Shaping a nanobody against a Helicobacter YafQ toxin

The starting design is a nanobody that lies against a mostly helical face of its target, a type II toxin-antitoxin system YafQ family toxin from Helicobacter. All structures and binding effects here are computed estimates that experiments would have to confirm.

Target sequence: MRELEYKKSFFKDAQVLAKNGFDLTILNPLLDKLRSGEALESKYKDHQLQGKLKDYREFHLKGDILVLYKITDTMLTLCAIDNHNNLFKRFSK

Starting nanobody: QVQLQESGGGLVQPGGSLRLSCAASGSDDRIRLAGWYRQPPGKQREWVATISYEGSTDYADSVKGRFAISRDNAKNTVYLQMNDLKPEDTAVYYCNAMFRYGFSWGQGTQVTVSS

The predicted pose of the binder on its target:
Amino acid sequence: MRELEYKKSFFKDAQVLAKNGFDLTILNPLLDKLRSGEALESKYKDHQLQGKLKDYREFHLKGDILVLYKITDTMLTLCAIDNHNNLFKRFSK
Amino acid sequence: QVQLQESGGGLVQPGGSLRLSCAASGSDDRIRLAGWYRQPPGKQREWVATISYEGSTDYADSVKGRFAISRDNAKNTVYLQMNDLKPEDTAVYYCNAMFRYGFSWGQGTQVTVSS
Repeated sequence: MRELEYKKSFFKDAQVLAKNGFDLTILNPLLDKLRSGEALESKYKDHQLQGKLKDYREFHLKGDILVLYKITDTMLTLCAIDNHNNLFKRFSK
Repeated sequence: QVQLQESGGGLVQPGGSLRLSCAASGSDDRIRLAGWYRQPPGKQREWVATISYEGSTDYADSVKGRFAISRDNAKNTVYLQMNDLKPEDTAVYYCNAMFRYGFSWGQGTQVTVSS
């Protein structure tokens, strides 16, 4: 079972979403699956990114909200949680 | 799974004070990011205050100067000190916390401010 870490950017994003009424507890079962090595259901469209971001994966959590993360055999790292447009601006440079 | 339990709600007169507690139990997972939220009668849940792992705090404009969020990491507990209470502070108050392995809501505690 993988350890779970959060980047500072994820903490900031989560705080903003929570202040706006987003229910972050819906992440709990997905984090459990990713830590244990289980696949997410297809509706979450979990996939590896391409190009410069090839070390990242993303999935669609709810509505336009995506989760950006990294994963190794031993570590699950949550990097960002934001809408598609904001993630594109932040990570496309 | 970590559980959060609020306590300290009740009936209080305008201008009075209450202190809410939110205790984490059910594992040794520690509160990282925590917040207080409230749901007034017939309204949507709204944010009240947040405290970071490092102790940094933030407040909704409607409660600034009257409410104070704090934490006791040894007890894995977050507090909301509410002073100068007004009828518009009447709500069910909820805590929410981010842990290492997940997020949780408490069950809520009723605060009623009435003469």

Numbering is sequential along each chain, with no antibody scheme. The nanobody's CDR3 loop reaches the target's Leu4 and Tyr6 strand and the helix running from Leu24 to Arg35. CDR1, CDR2 and nearby framework residues cover the helix bearing target Phe11, Gln15 and Lys19. Each step mutates the baseline, the best nanobody so far, and is compared with it.

1. What does T50L+D58E+Y101K do? Thr50 rests on target Gln15, Asp58 forms a salt bridge with target Lys19, and Tyr101 hydrogen-bonds to target Glu3 while lying against Leu4 and Arg35. Predicted binding is reduced. Leu50 and Glu58 preserve their contacts, but Lys101 only grazes the target, so losing the ring may be the cost.

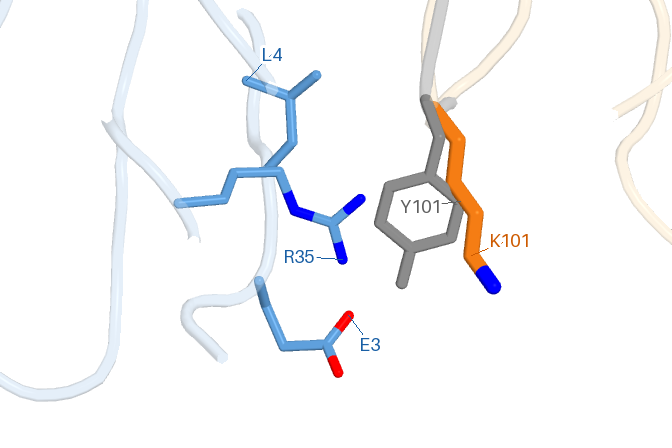
Y101K is shown near target Glu3, Leu4 and Arg35, with the old side chain gray, the new one orange and target residues blue. Here and below, any dashes link polar atoms that lie close in one sampled model; the description keeps to bonds found in a majority of the models.

2. How does R100H fare? In CDR3, Arg100 pairs with target Glu3 and hydrogen-bonds to the backbone of target Leu4 and, through its own backbone, to Tyr6. The mutation is predicted to improve binding and joins the baseline. His100 keeps both hydrogen bonds, and framework Tyr37 gains one to the backbone of target Ala18. Both links to target Glu3 disappear, so they seem dispensable, though the contacts do not fully explain the gain.

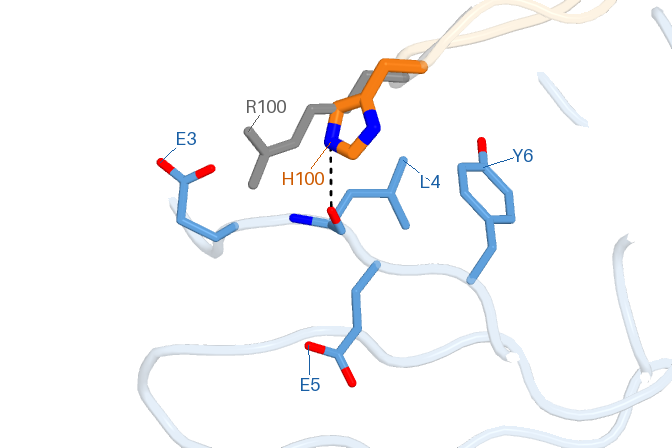
R100H is shown beside target Glu3, Leu4, Glu5 and Tyr6.

3. What follows from L33N+D58I+S104T? Leu33 in CDR1 sits against target Phe11 and Gln15, Asp58 pairs with target Lys19, and Ser104 brushes target Thr25. Predicted binding is greatly reduced. Asn33 hydrogen-bonds to the Phe11 backbone, Ile58 leans on Lys19, and Thr104 stays peripheral. Giving up both nonpolar packing and a charge pair probably outweighs the new bond.

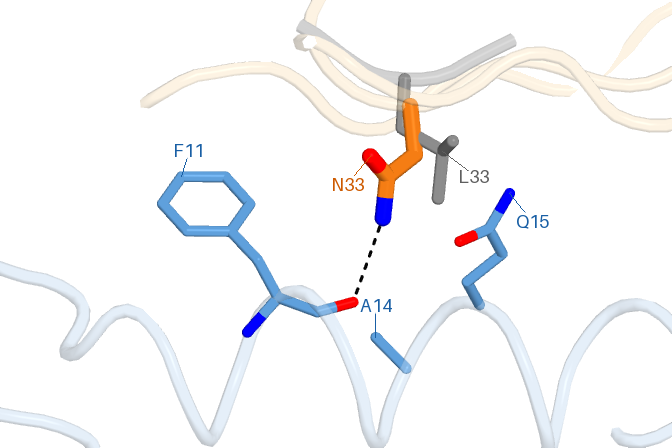
L33N is shown with target Phe11, Ala14 and Gln15.

4. What about Y53P+F99L, where Tyr53 in CDR2 has no lasting target contact and Phe99 skims target Tyr6? The pair is predicted to impair binding severely. Pro53 reaches target Phe11 and Leu99 remains marginal, while the hydrogen bonds to the target's Ala18 and Leu4 backbones vanish. Proline's rigidity may shift the fit, but neither mutation is isolated.

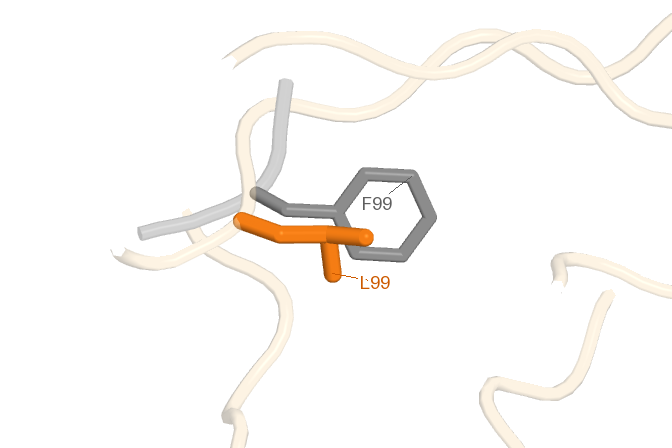
F99L is shown with no target residue close enough to draw.

5. Met98 nestles among the target's aromatic Tyr6, Phe10 and Phe11, so what does M98A do? Predicted binding is sharply reduced. Ala98 scarcely reaches Phe11, and the backbone hydrogen bond to Tyr6 moves from His100 to Phe99. With the rest of this loop as it stands, alanine probably leaves the aromatic patch underfilled.

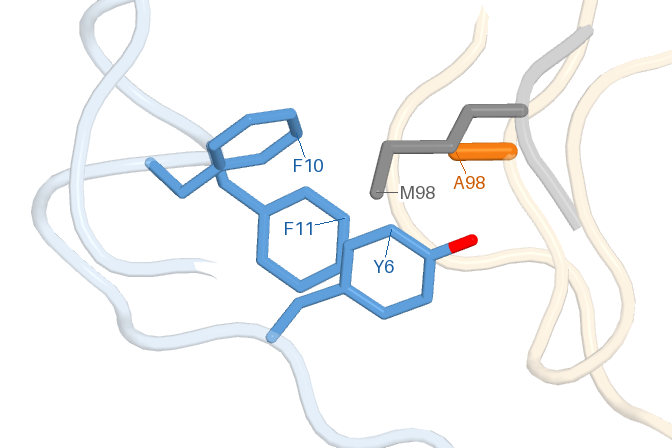
M98A is shown facing target Tyr6, Phe10 and Phe11.

6. What is the effect of D58A, at the CDR2 partner of target Lys19? It is predicted to impair binding. Ala58 makes no stable contact and nothing else changes, which suggests that the salt bridge contributes.

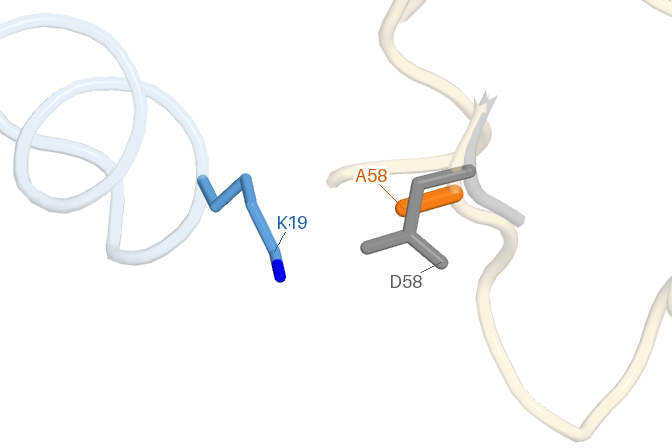
D58A is shown opposite target Lys19.

7. How does L33H+F103N turn out? Leu33 covers target Phe11 and Gln15, while Phe103 lies on target Leu24, Thr25 and Leu27, its backbone bonded to Asn28. Predicted binding is greatly reduced, and the nanobody cannot be placed reliably. Making two hydrophobic contacts polar at once plausibly removes too much support.

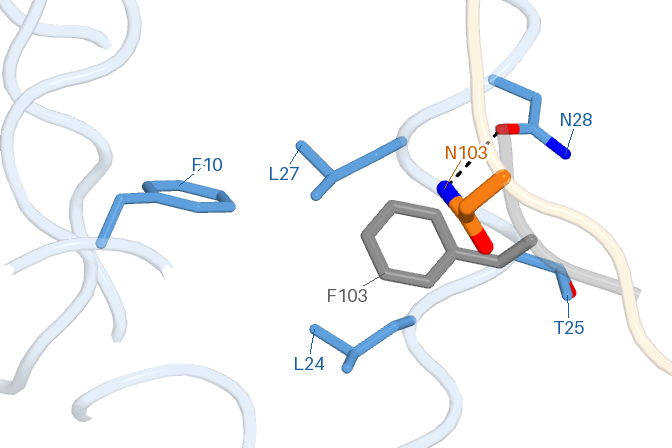
F103N is shown with target Phe10, Leu24, Thr25, Leu27 and Asn28.

8. What comes of Y53P+M98A+Y101R? Tyr53 is free of steady contacts, Met98 fills the aromatic patch, and Tyr101 rests on target Leu4 and Arg35. Here predicted binding is reduced. Pro53 and Ala98 both meet target Phe11, but Arg101 only brushes target Leu4, Asp32 and Arg35. The lost packing seems incompletely replaced.

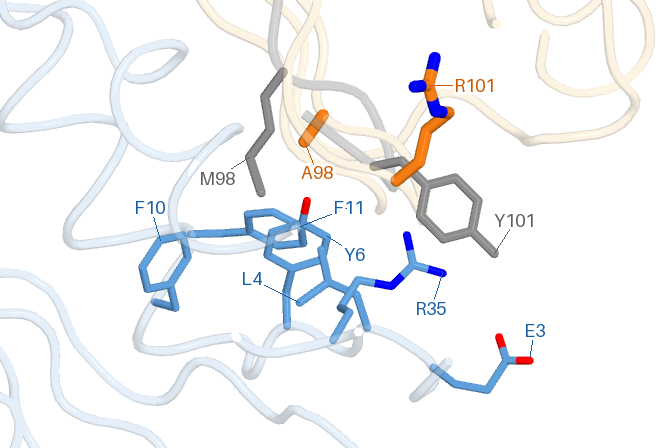
M98A and Y101R are shown near target Leu4, Tyr6, Phe10, Phe11 and Arg35.

9. Does R32G+F99L matter, when Arg32 in CDR1 only grazes target Tyr6 and Phe11, and Phe99 only Tyr6? It is predicted to impair binding heavily, leaving no dependable model of the complex. Such light contacts do not explain this, though glycine might loosen CDR1.

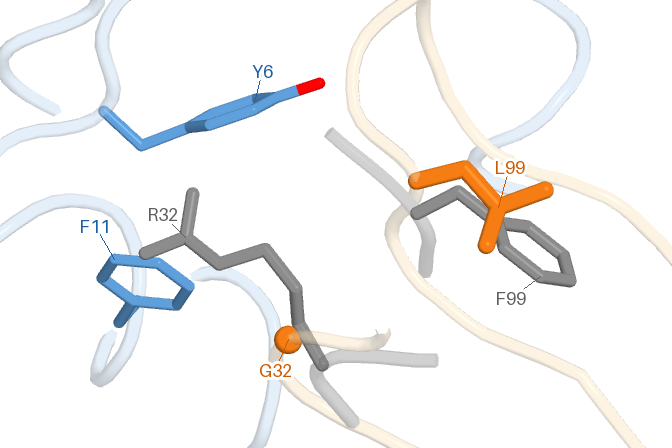
R32G and F99L are shown near target Tyr6 and Phe11.

10. What happens with M98L+F99Y+Y101F? Met98 meets all three target aromatics, Phe99 skims Tyr6, and Tyr101 spans target Leu4 and Arg35. Predicted binding is much reduced. Leu98 loses Phe10, Phe101 loses Leu4, and Tyr99 adds little. Even conservative swaps may disturb this loop's fit.

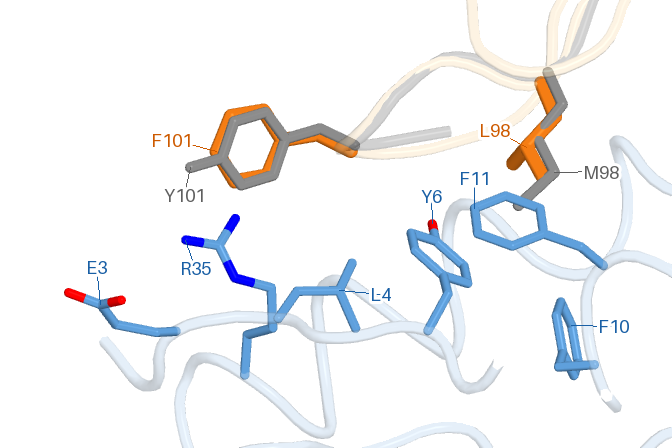
M98L and Y101F are shown with target Leu4, Tyr6, Phe10, Phe11 and Arg35.

11. Where does Y101R+F103Y+S104L lead? Tyr101 contacts target Leu4 and Arg35, Phe103 covers target Leu24, Thr25 and Leu27, and Ser104 is at the rim by Thr25. A large reduction in binding is predicted. Arg101 finds no charge partner, Tyr103 loses Leu27, and Leu104 hardly engages. Thinner packing is a possible cause.

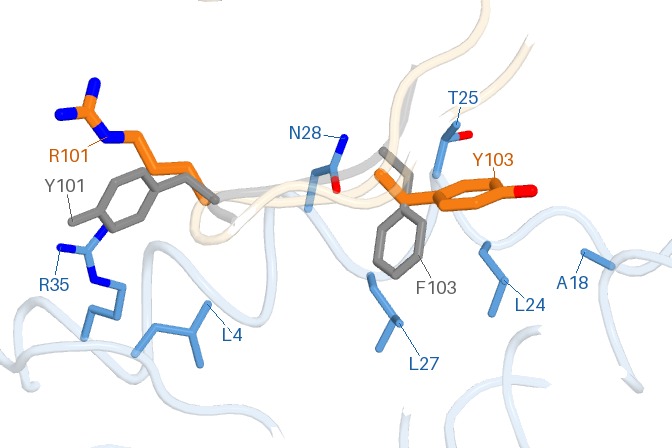
F103Y and Y101R are shown with target Leu4, Leu24, Thr25, Leu27, Asn28 and Arg35.

12. And H100L+G102S+F103Y? His100 bonds to target Leu4 and Tyr6, Gly102 passes close to target Tyr6 and Asn28, and Phe103 lies on the Leu24 helix. Predicted binding is strongly reduced. Leu100 packs against the strand but drops the Leu4 hydrogen bond, Tyr103 loses target Leu27, and framework Trp105 loses its bond to target Asp23. Ser102 only grazes Asn28 and may distort a turn suited to glycine.

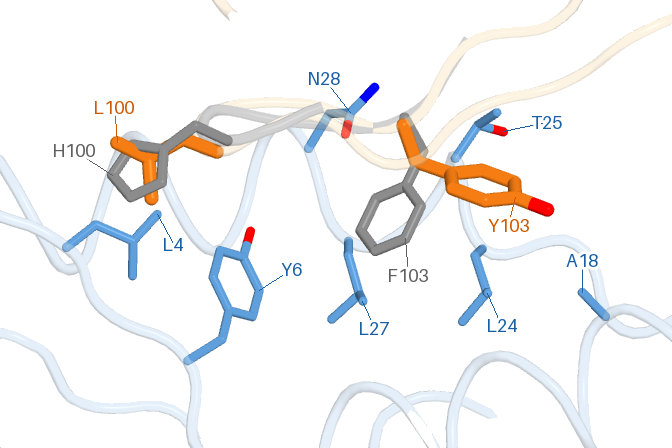
F103Y and H100L are shown with target Leu4, Tyr6, Leu24, Thr25, Leu27 and Asn28.

13. What does D58L do in place of the aspartate paired with target Lys19? It is predicted to impair binding greatly. Leu58 merely brushes target Gln15. As with alanine, the salt bridge is gone, and a larger greasy group may suit these polar surroundings even less.

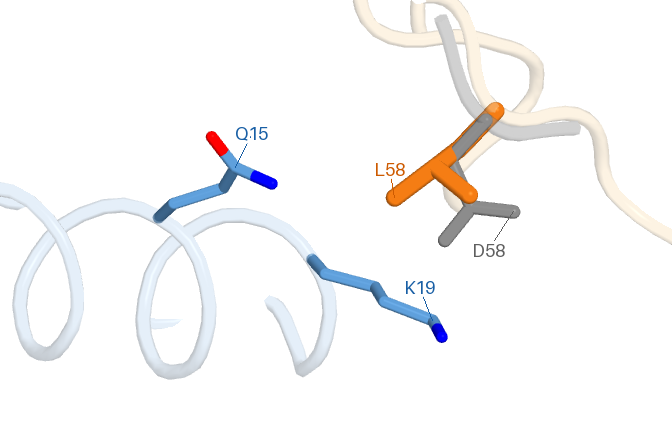
D58L is shown near target Gln15 and Lys19.

14. How does M98A+F99L+Y101R compare? Met98 occupies the aromatic patch, Phe99 skims target Tyr6, and Tyr101 leans on target Leu4 and Arg35. Predicted binding is improved, and all three enter the baseline. Ala98 packs on Tyr6 and Phe11, the backbones of Leu99 and Gly102 bond to Tyr6 in place of His100, and Phe103 reaches target Phe10. Arg101 forms a salt bridge with target Asp32, despite the like charge of Arg35 nearby. Each mutation appeared in an earlier setback, so together they probably let the loop settle differently.

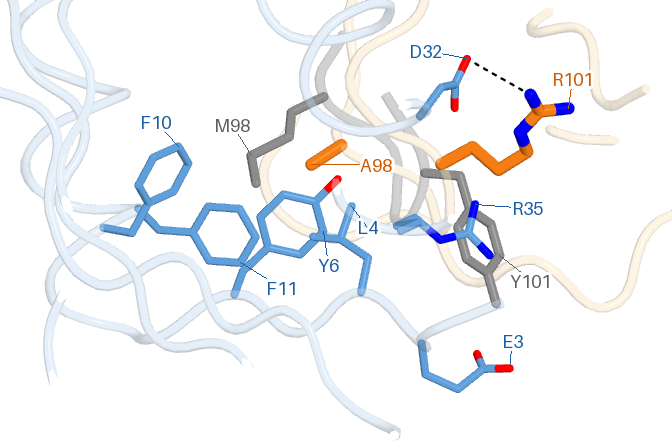
Y101R and M98A are shown with target Tyr6, Phe10, Phe11, Asp32 and Arg35.

15. What does R101N+F103Y bring? Arg101 sits between target Asp32 and Arg35, and Phe103 contacts target Phe10, Leu24, Thr25 and Leu27. The pair is predicted to improve binding and is carried forward. Asn101 touches the target only lightly, shedding both salt bridge and repulsion. Tyr103 exchanges Leu27 for target Tyr6 and keeps its backbone bond to Asn28. Charge relief or the ring's fit in the reshaped loop could be responsible.

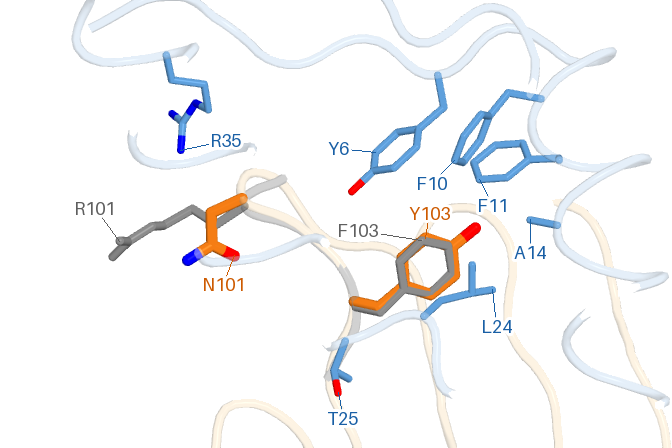
F103Y and R101N are shown with target Tyr6, Phe10, Leu24, Thr25 and Arg35.

16. Asn101 lightly touches target Leu4, Tyr6, Asn28, Asp32 and Arg35, so what does N101Y do? Predicted binding is greatly reduced. The restored tyrosine makes only glancing contacts, without its earlier packing on Leu4 and Arg35. The reshaped loop may no longer position a large ring well.

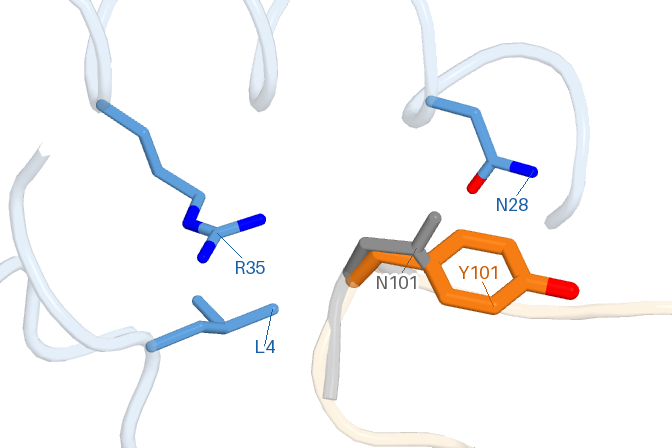
N101Y is shown near target Leu4, Asn28 and Arg35.

17. What results from L99W+S104R, where the Leu99 backbone bonds to target Tyr6 and Ser104 grazes target Thr25? These mutations are predicted to impair binding markedly. Trp99 keeps the backbone bond and Arg104 gains a hydrogen bond to target Asn28, but Trp105 lets go of target Asp23. The added bulk may displace the loop's base.

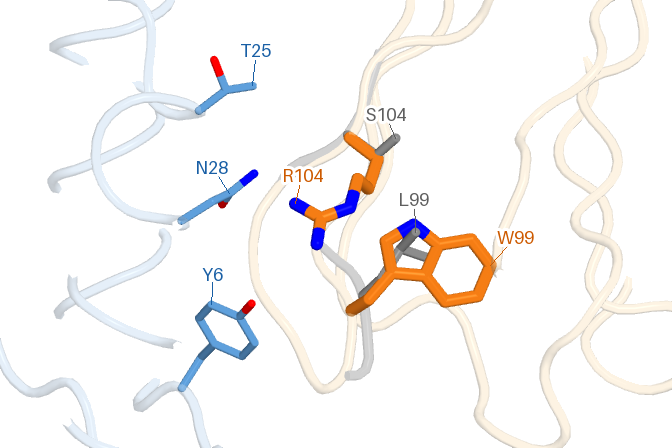
L99W and S104R are shown with target Tyr6, Thr25 and Asn28.

18. How does L33Y+N96Y+G102S fare? Leu33 rests on target Phe11, Asn96 brushes target Thr25, and the Gly102 backbone bonds to target Tyr6. Predicted binding is severely reduced, with no trustworthy placement on the target. Enlarging three interface residues could cause crowding, though their effects cannot be separated.

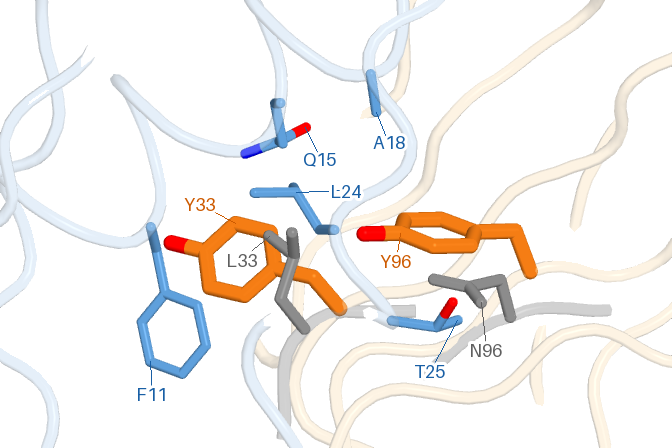
L33Y and N96Y are shown with target Phe11, Gln15, Ala18, Leu24 and Thr25.

The best design comes from step 15 and carries M98A+F99L+R100H+Y101N+F103Y relative to the start. Its predicted binding is greatly improved, and its interface is modelled with confidence.

Final nanobody: QVQLQESGGGLVQPGGSLRLSCAASGSDDRIRLAGWYRQPPGKQREWVATISYEGSTDYADSVKGRFAISRDNAKNTVYLQMNDLKPEDTAVYYCNAALHNGYSWGQGTQVTVSS

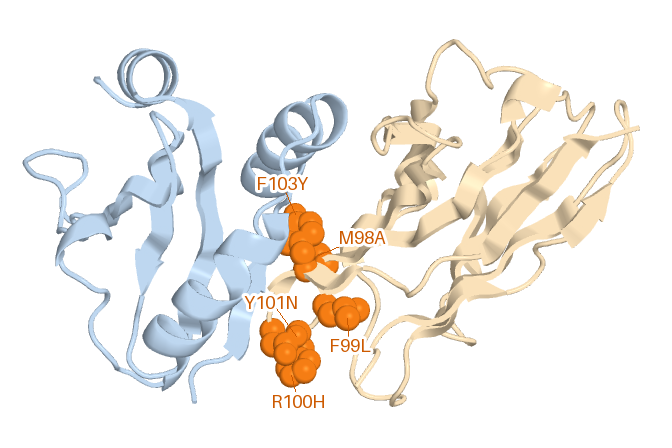
The final complex is shown with the target pale blue, the nanobody pale orange and side chains that differ from the start as orange spheres.

The predictions favor close coverage of the target's aromatic Tyr6, Phe10 and Phe11. Nanobody Arg32, Leu33 and Ala98 supply nonpolar contact there, while the backbones of Leu99 and Gly102 hydrogen-bond to Tyr6. An aromatic ring at nanobody position 103 spans this patch and target Leu24 and Thr25, with its backbone held by Asn28. Around the edges, the models favor acidic Asp58 opposite target Lys19, and retain Trp47 against that lysine, Thr50 bonded to target Gln15 and Trp105 bonded to target Asp23.

In the final loop, a small neutral residue is favored at 101, and salt bridges to target Glu3 and Asp32 appear unnecessary. The predictions argue against nonpolar residues at 58 and tyrosine at 101 in that loop. Less certainly, since these came in combinations, they disfavor replacing Leu33 or Gly102 and adding bulk at 104. Positions 98 to 103 are best judged together, because alanine at 98 impairs predicted binding alone yet belongs to the best design once its neighbors change.